Scientist: The target is the gas vesicle protein GvpG from Burkholderia, possibly just one domain of it: MFILDNLLAAPIKGMFWIFEEIAQAAEEETIADIEMTKAALIDLYRELESGQIDEAAFEAREQALLDHLDSLETS

The starting design is a 90-residue minibinder: PSEEEEIEEAEEELLDLMGFIYRKYPKGERGVRRALILIDDFADKVVEDVDDPEEARRARRRTAIAVILKAAEEYGFSDEFKRSLLSAVQ

Folding the sequences together gives this model.
């Protein structure tokens, strides 16, 4: 059982500090994965804003990235 | 371009995306969660060269609060949306 069960399932209060705590505790390879996943999410938001992808494609890709970010909490 | 100019450009993009997120998800947790991801990324850039974890944590919080207040004023965030963001970063 994970301390928070799941970063993405945690209450929104304090979520910002959870991101910082994960990065500070993680091994170097996990830190790089977190940074890459966050960068991919931000690129995806840029694509949605510019109309480069439709909403269904956005939601599928976003969910995969959010699930990946959540899994990095358990490594 | 100088480090200061890069941070200013990143701040402009952050505020633009926060406005877009708010227009798309103005109520509930979806918008707040996505805005927090954007804020976290920007805060990482601002404290990139801060080695002390305690100092970095304080600087990240100050930065996050500043951009939340700027975006709330510029895009007219509801009181609930603004308070949810502020609560998450304090």
């Amino acid at each position: 059982m994970f301390i928070l069960d799941n970063l993405l399932a945690a209450p929104i209060k304090g979520m910002f500090w959870i991101f910082e705590e994960i990065a500070q505790a993680a091994e170097e390879e996990t830190i790089a994965d977190i940074e890459m996943t966050k960068a991919a999410l931000i690129d995806l938001y840029r694509e949605l804003e510019s109309g480069q992808i439709d909403e269904a494609a956005f939601e599928a890709r976003e969910q995969a990235l959010l699930d990946h970010l959540d899994s990095l909490e358990t490594s | 371009p100088s480090e200061e100019e890069e941070i200013e450009e990143a701040e402009e993009e952050l505020l633009d995306l926060m406005g877009f997120i708010y227009r798309k998800y103005p109520k509930g947790e979806r918008g707040v969660r996505r805005a927090l991801i954007l804020i976290d990324d920007f805060a990482d850039k601002v404290v990139e060269d801060v080695d002390d974890p305690e100092e970095a944590r304080r600087a990240r919080r100050r930065t996050a609060i500043a951009v939340i207040l700027k975006a709330a004023e510029e895009y007219g965030f509801s009181d609930e949306f603004k308070r949810s963001l502020l609560s998450a970063v304090q």

How does it sit on the target?

Colleague: The predictions cannot place it reliably. All the structures and binding outcomes here are computational estimates, and none has been measured.

Scientist: The first trial makes D16R in binder helix 1 and D44N in helix 2. What happens?

Colleague: Predicted affinity rises sharply, making this the current lead. The binder now has a defined position, with R16 forming a salt bridge to target E49 and N44 grazing target K38. Replacing an acid near that glutamate plausibly removes repulsion, though the two mutations aren't separated.

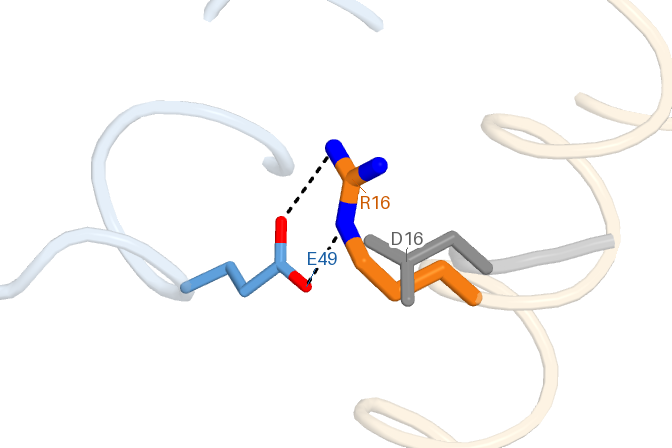
D16R beside target E49, with the old side chain gray, the new one orange and target residues blue. Throughout, dashed lines are the polar contacts of just the one model drawn; only those that persist from model to model count as bonds in the text.

Scientist: What about adding L38V and D40L in helix 2?

Colleague: The result is far inferior by the score and can no longer be placed reliably. In the current lead, L38 rests against target I42 and Y45, while D40 meets target F16 and F19 and pairs with target K38. Valine may be too short, and leucine cannot make that salt bridge.

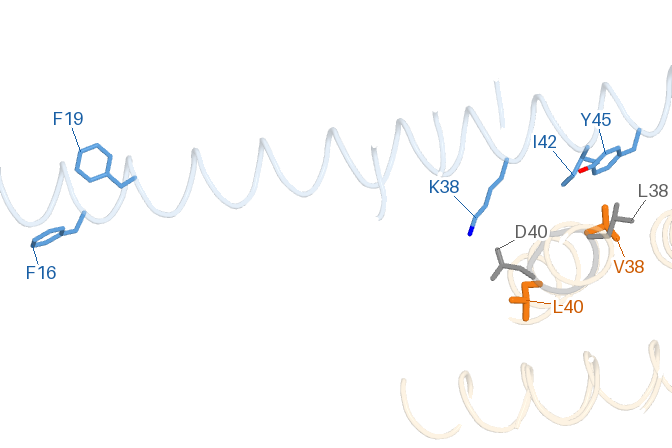
L38V and D40L with target F16, F19, K38, I42 and Y45.

Scientist: And R60K alone, in helix 3?

Colleague: The predicted effect is positive, so it is kept. Lysine preserves arginine's salt bridge to target E20 and contact with target F16, and adds target W17. Binder R57 also reaches that tryptophan, and binder S87 and A88 gain backbone hydrogen bonds to target G14. The smaller cation may let this region settle closer.

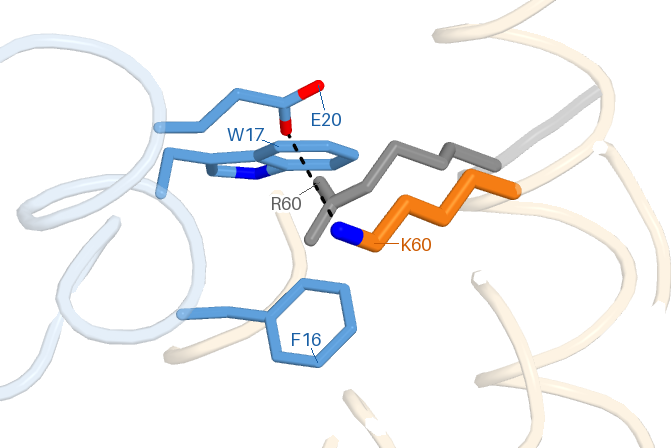
R60K with target F16, W17 and E20.

Scientist: How do I21L in helix 1 and Y25F in the following loop fare?

Colleague: They are superior by the score, and both join the current lead. I21 only brushes target Y45 and L48, whereas L21 sits against that tyrosine. F25 keeps the old ring's contacts with target L48 and F58. Leucine's shape or the loss of a hydroxyl could suit this hydrophobic patch.

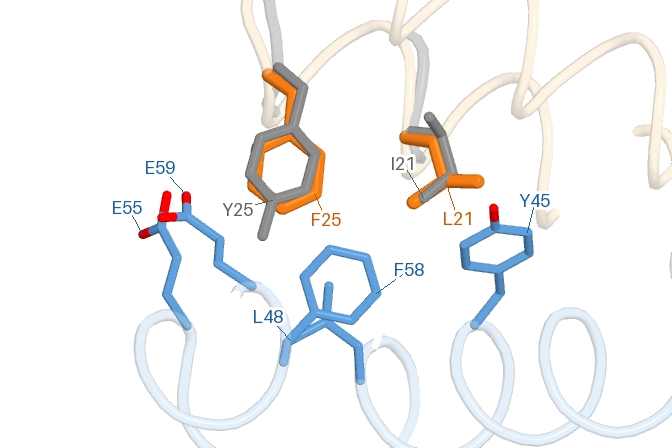
I21L and Y25F with target Y45, L48 and F58.

Scientist: Then F25K in that loop, with R30F in helix 2?

Colleague: Predicted affinity falls, so neither stays. K25 loses the ring's hold on target L48 and F58, although binder R34 picks up the latter. F30 still meets target L66 but lacks arginine's salt bridge to target E62 and hydrogen bond to target Q63. Either loss could matter.

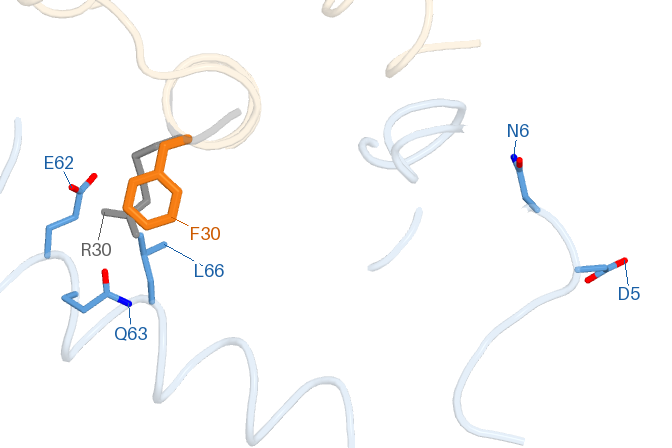
R30F with target E62, Q63 and L66.

Scientist: What does E13D in helix 1 do alongside R30S?

Colleague: The pair is inferior by the score. D13 loses glutamate's salt bridge to target R46, and S30 holds none of arginine's partners. Both seem too short. Binder K24, I37 and L38 also lose some packing.

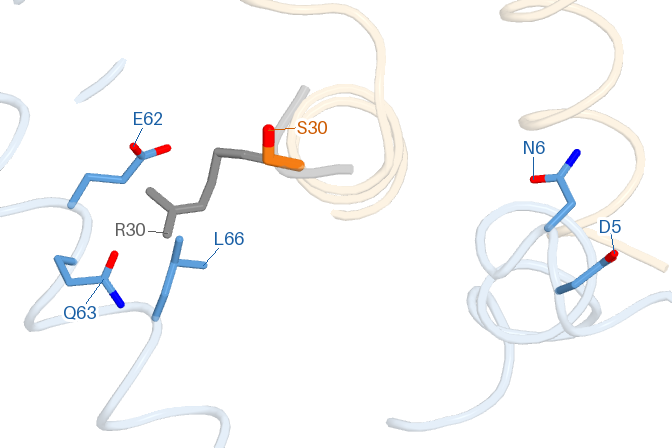
R30S with target E62, Q63 and L66.

Scientist: And R61K in helix 3 with S84N in helix 4?

Colleague: Predicted affinity is essentially unchanged, and the current lead stands. Either cation at 61 lies against target W17. N84 meets target I12 more fully than serine does, without evident benefit.

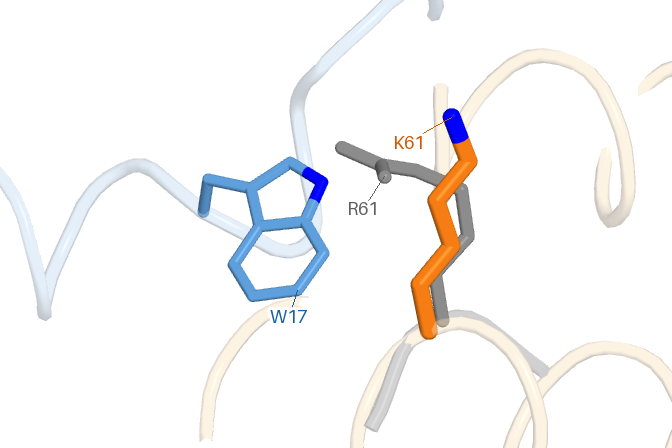
R61K beside target W17.

Scientist: Suppose L17Q in helix 1 comes with R30Y?

Colleague: The predicted effect is strongly negative. L17 lies along target R46 and E49, probably against their carbon stems, while polar glutamine only skims them. Y30 retains target L66 but gives up arginine's polar bonds. Binder E13 and R16 lose packing too.

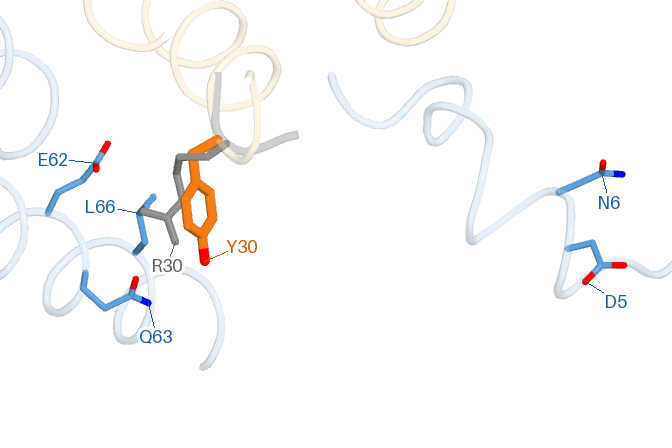
R30Y with target E62, Q63 and L66.

Scientist: How about F25E in the loop and D40K in helix 2?

Colleague: Predicted affinity falls, and the binder shifts. E25 leaves target L48 and F58, a poor setting for a charge. K40 loses aspartate's contacts with target F16 and K38, perhaps repelled by the latter. Binder L36 and I37 also shed hydrophobic contacts.

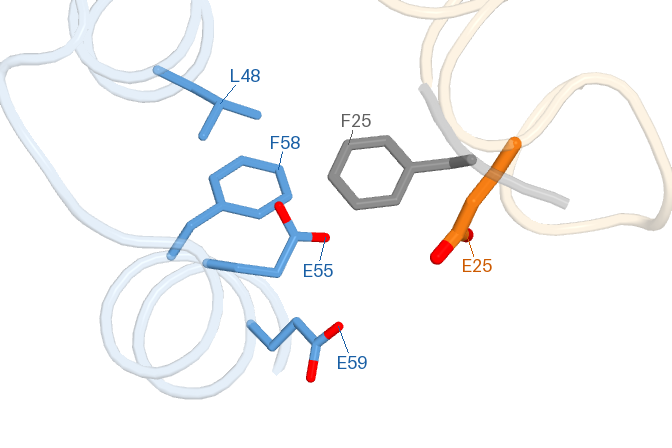
F25E with target L48, E55, F58 and E59.

Scientist: What does R16M do by itself in helix 1?

Colleague: It is about level by the score, so arginine stays. Methionine lies against target E49 without the salt bridge. That suggests a long side chain that isn't acidic matters more here than a positive charge.

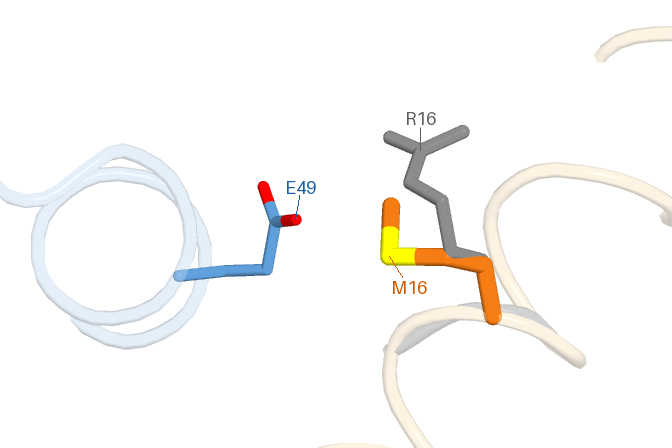
R16M beside target E49.

Scientist: And R16H with its neighbour L17W?

Colleague: That trial is far inferior by the score. H16 trades the salt bridge to target E49 for a hydrogen bond, and W17 adds target Y45 to leucine's partners. However, binder E13, R30 and R34 lose packing, so the bulky indole may disturb how both helices sit.

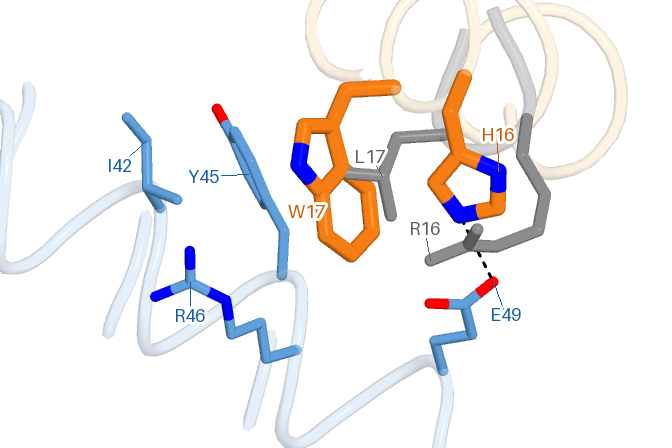
R16H and L17W with target I42, Y45, R46 and E49.

Scientist: What follows from D40A in helix 2 and S87Y in helix 4?

Colleague: The predicted effect is negative. A40 keeps target F16 and removes an acid near target E20, but sacrifices the salt bridge to target K38. Y87 leans on target I12 and K13 in place of serine's backbone hydrogen bond to target G14. The new packing may not repay the lost polar bonds.

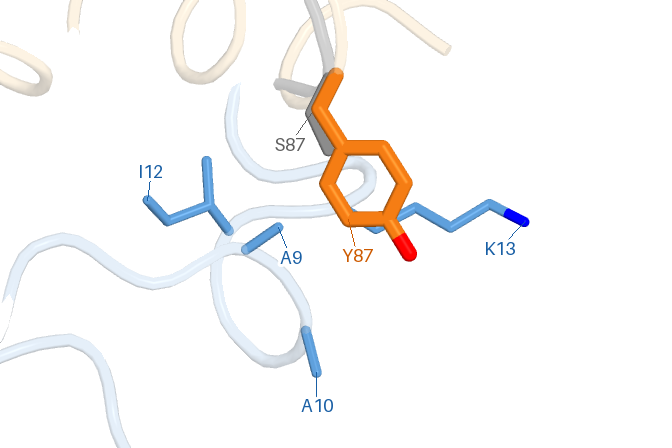
S87Y with target A9, A10, I12 and K13.

Scientist: How does R16A in helix 1 fare with R30K in helix 2?

Colleague: Predicted affinity falls. Alanine scarcely reaches target E49. K30 keeps the hydrogen bond to target Q63 but loses target E62 and L66, so charge alone apparently doesn't reproduce arginine's contacts.

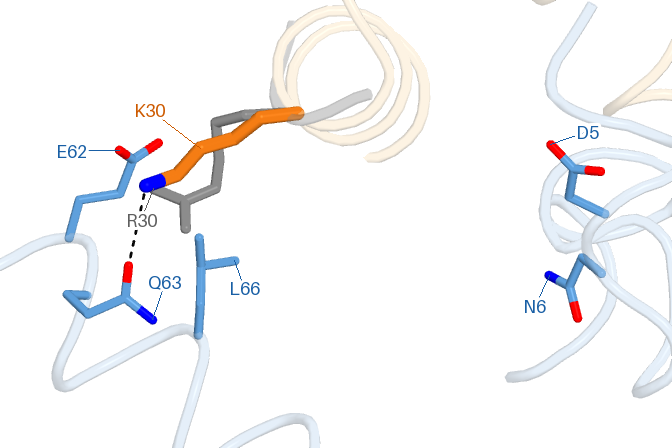
R30K with target E62, Q63 and L66.

Scientist: And K24I in helix 1 with I37M in helix 2?

Colleague: The predicted effect is large and negative. K24 spans target L48 and E55, while isoleucine just grazes the leucine. M37 keeps target L41 but exchanges target I42 for target K38 and Y45. Binder F25 loses its partners and binder E29 and R33 reach target I12, suggesting a less favorable seating.

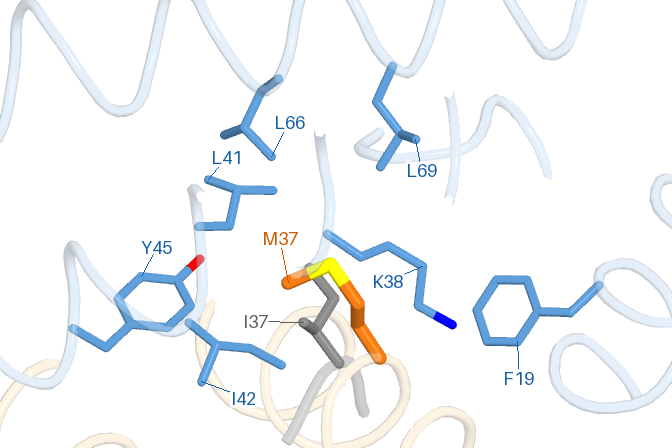
I37M with target K38, L41, I42 and Y45.

Scientist: What about R16P and F20Y, both in helix 1?

Colleague: Predicted affinity falls steeply. Y20 keeps phenylalanine's contacts with target L48 and E49, but P16 hardly meets that glutamate, and binder E13 loses its salt bridge to target R46. Proline may distort the helix, though its effect isn't isolated.

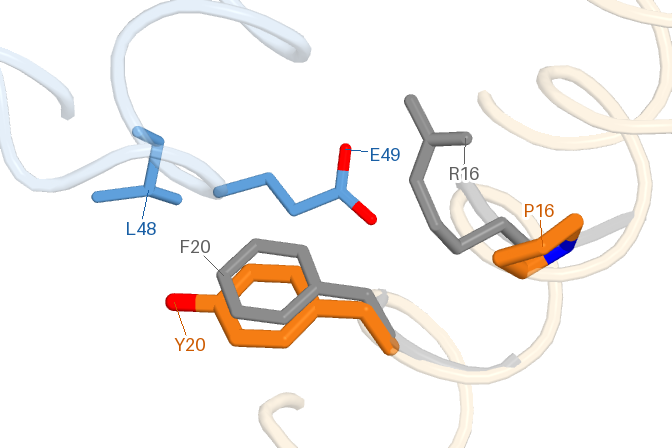
R16P and F20Y with target L48 and E49.

Scientist: And R33N with R34S in helix 2?

Colleague: They are far inferior by the score. R33 lies on target L66 and pairs with target D70, whereas N33 merely brushes target M15. S34 retains target Y45 but reduces the salt bridge with target E62 to a hydrogen bond. This acidic stretch seems to favor long cations.

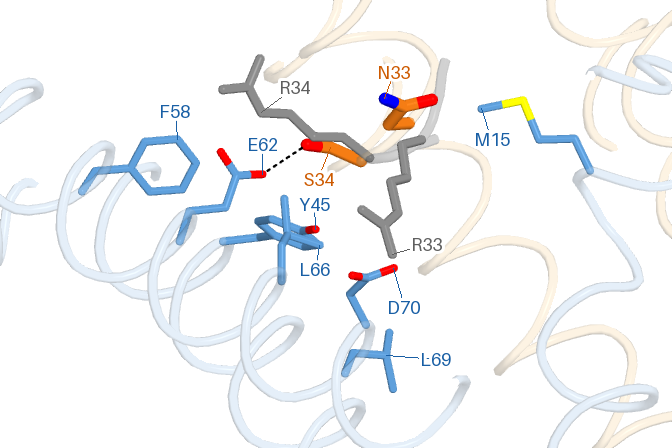
R33N and R34S with target M15, Y45, E62, L66 and D70.

Scientist: Which design ranks highest overall?

Colleague: The one carrying D16R, I21L, Y25F, D44N and R60K. It is far superior to the start by the score, with a confidently predicted interface: PSEEEEIEEAEEELLRLMGFLYRKFPKGERGVRRALILIDDFANKVVEDVDDPEEARRAKRRTAIAVILKAAEEYGFSDEFKRSLLSAVQ

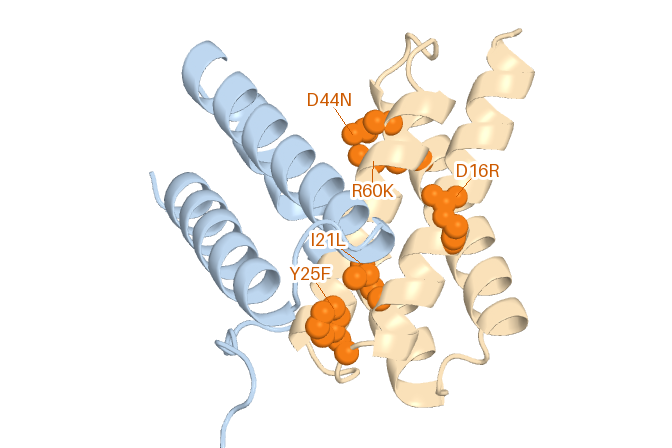
The final complex, with the target pale blue, the binder pale orange and side chains that differ from the start as orange spheres.

Scientist: So what does this target want from a binder?

Colleague: Most mutations come in pairs, so individual preferences are inferences. On helix 1, the predictions favor glutamate at 13 for target R46, arginine or methionine at 16 for target E49, and leucine at 17. Binder F20, L21, K24 and F25 cover the patch around target Y45, L48 and F58.

On helix 2, they favor arginines at 30, 33 and 34 facing target E62, Q63 and D70, aliphatic I37 and L38 against target I42, and aspartate at 40 for target K38. Lysine at 60 suits target F16, W17 and E20, while the backbone at 87 to 89 hydrogen-bonds to target G14 through W17.

The predictions disfavor variants with an acid or proline at 16, a charge at 25, a bulky ring at 17, or replacements for the helix 2 arginines that give up their salt bridges.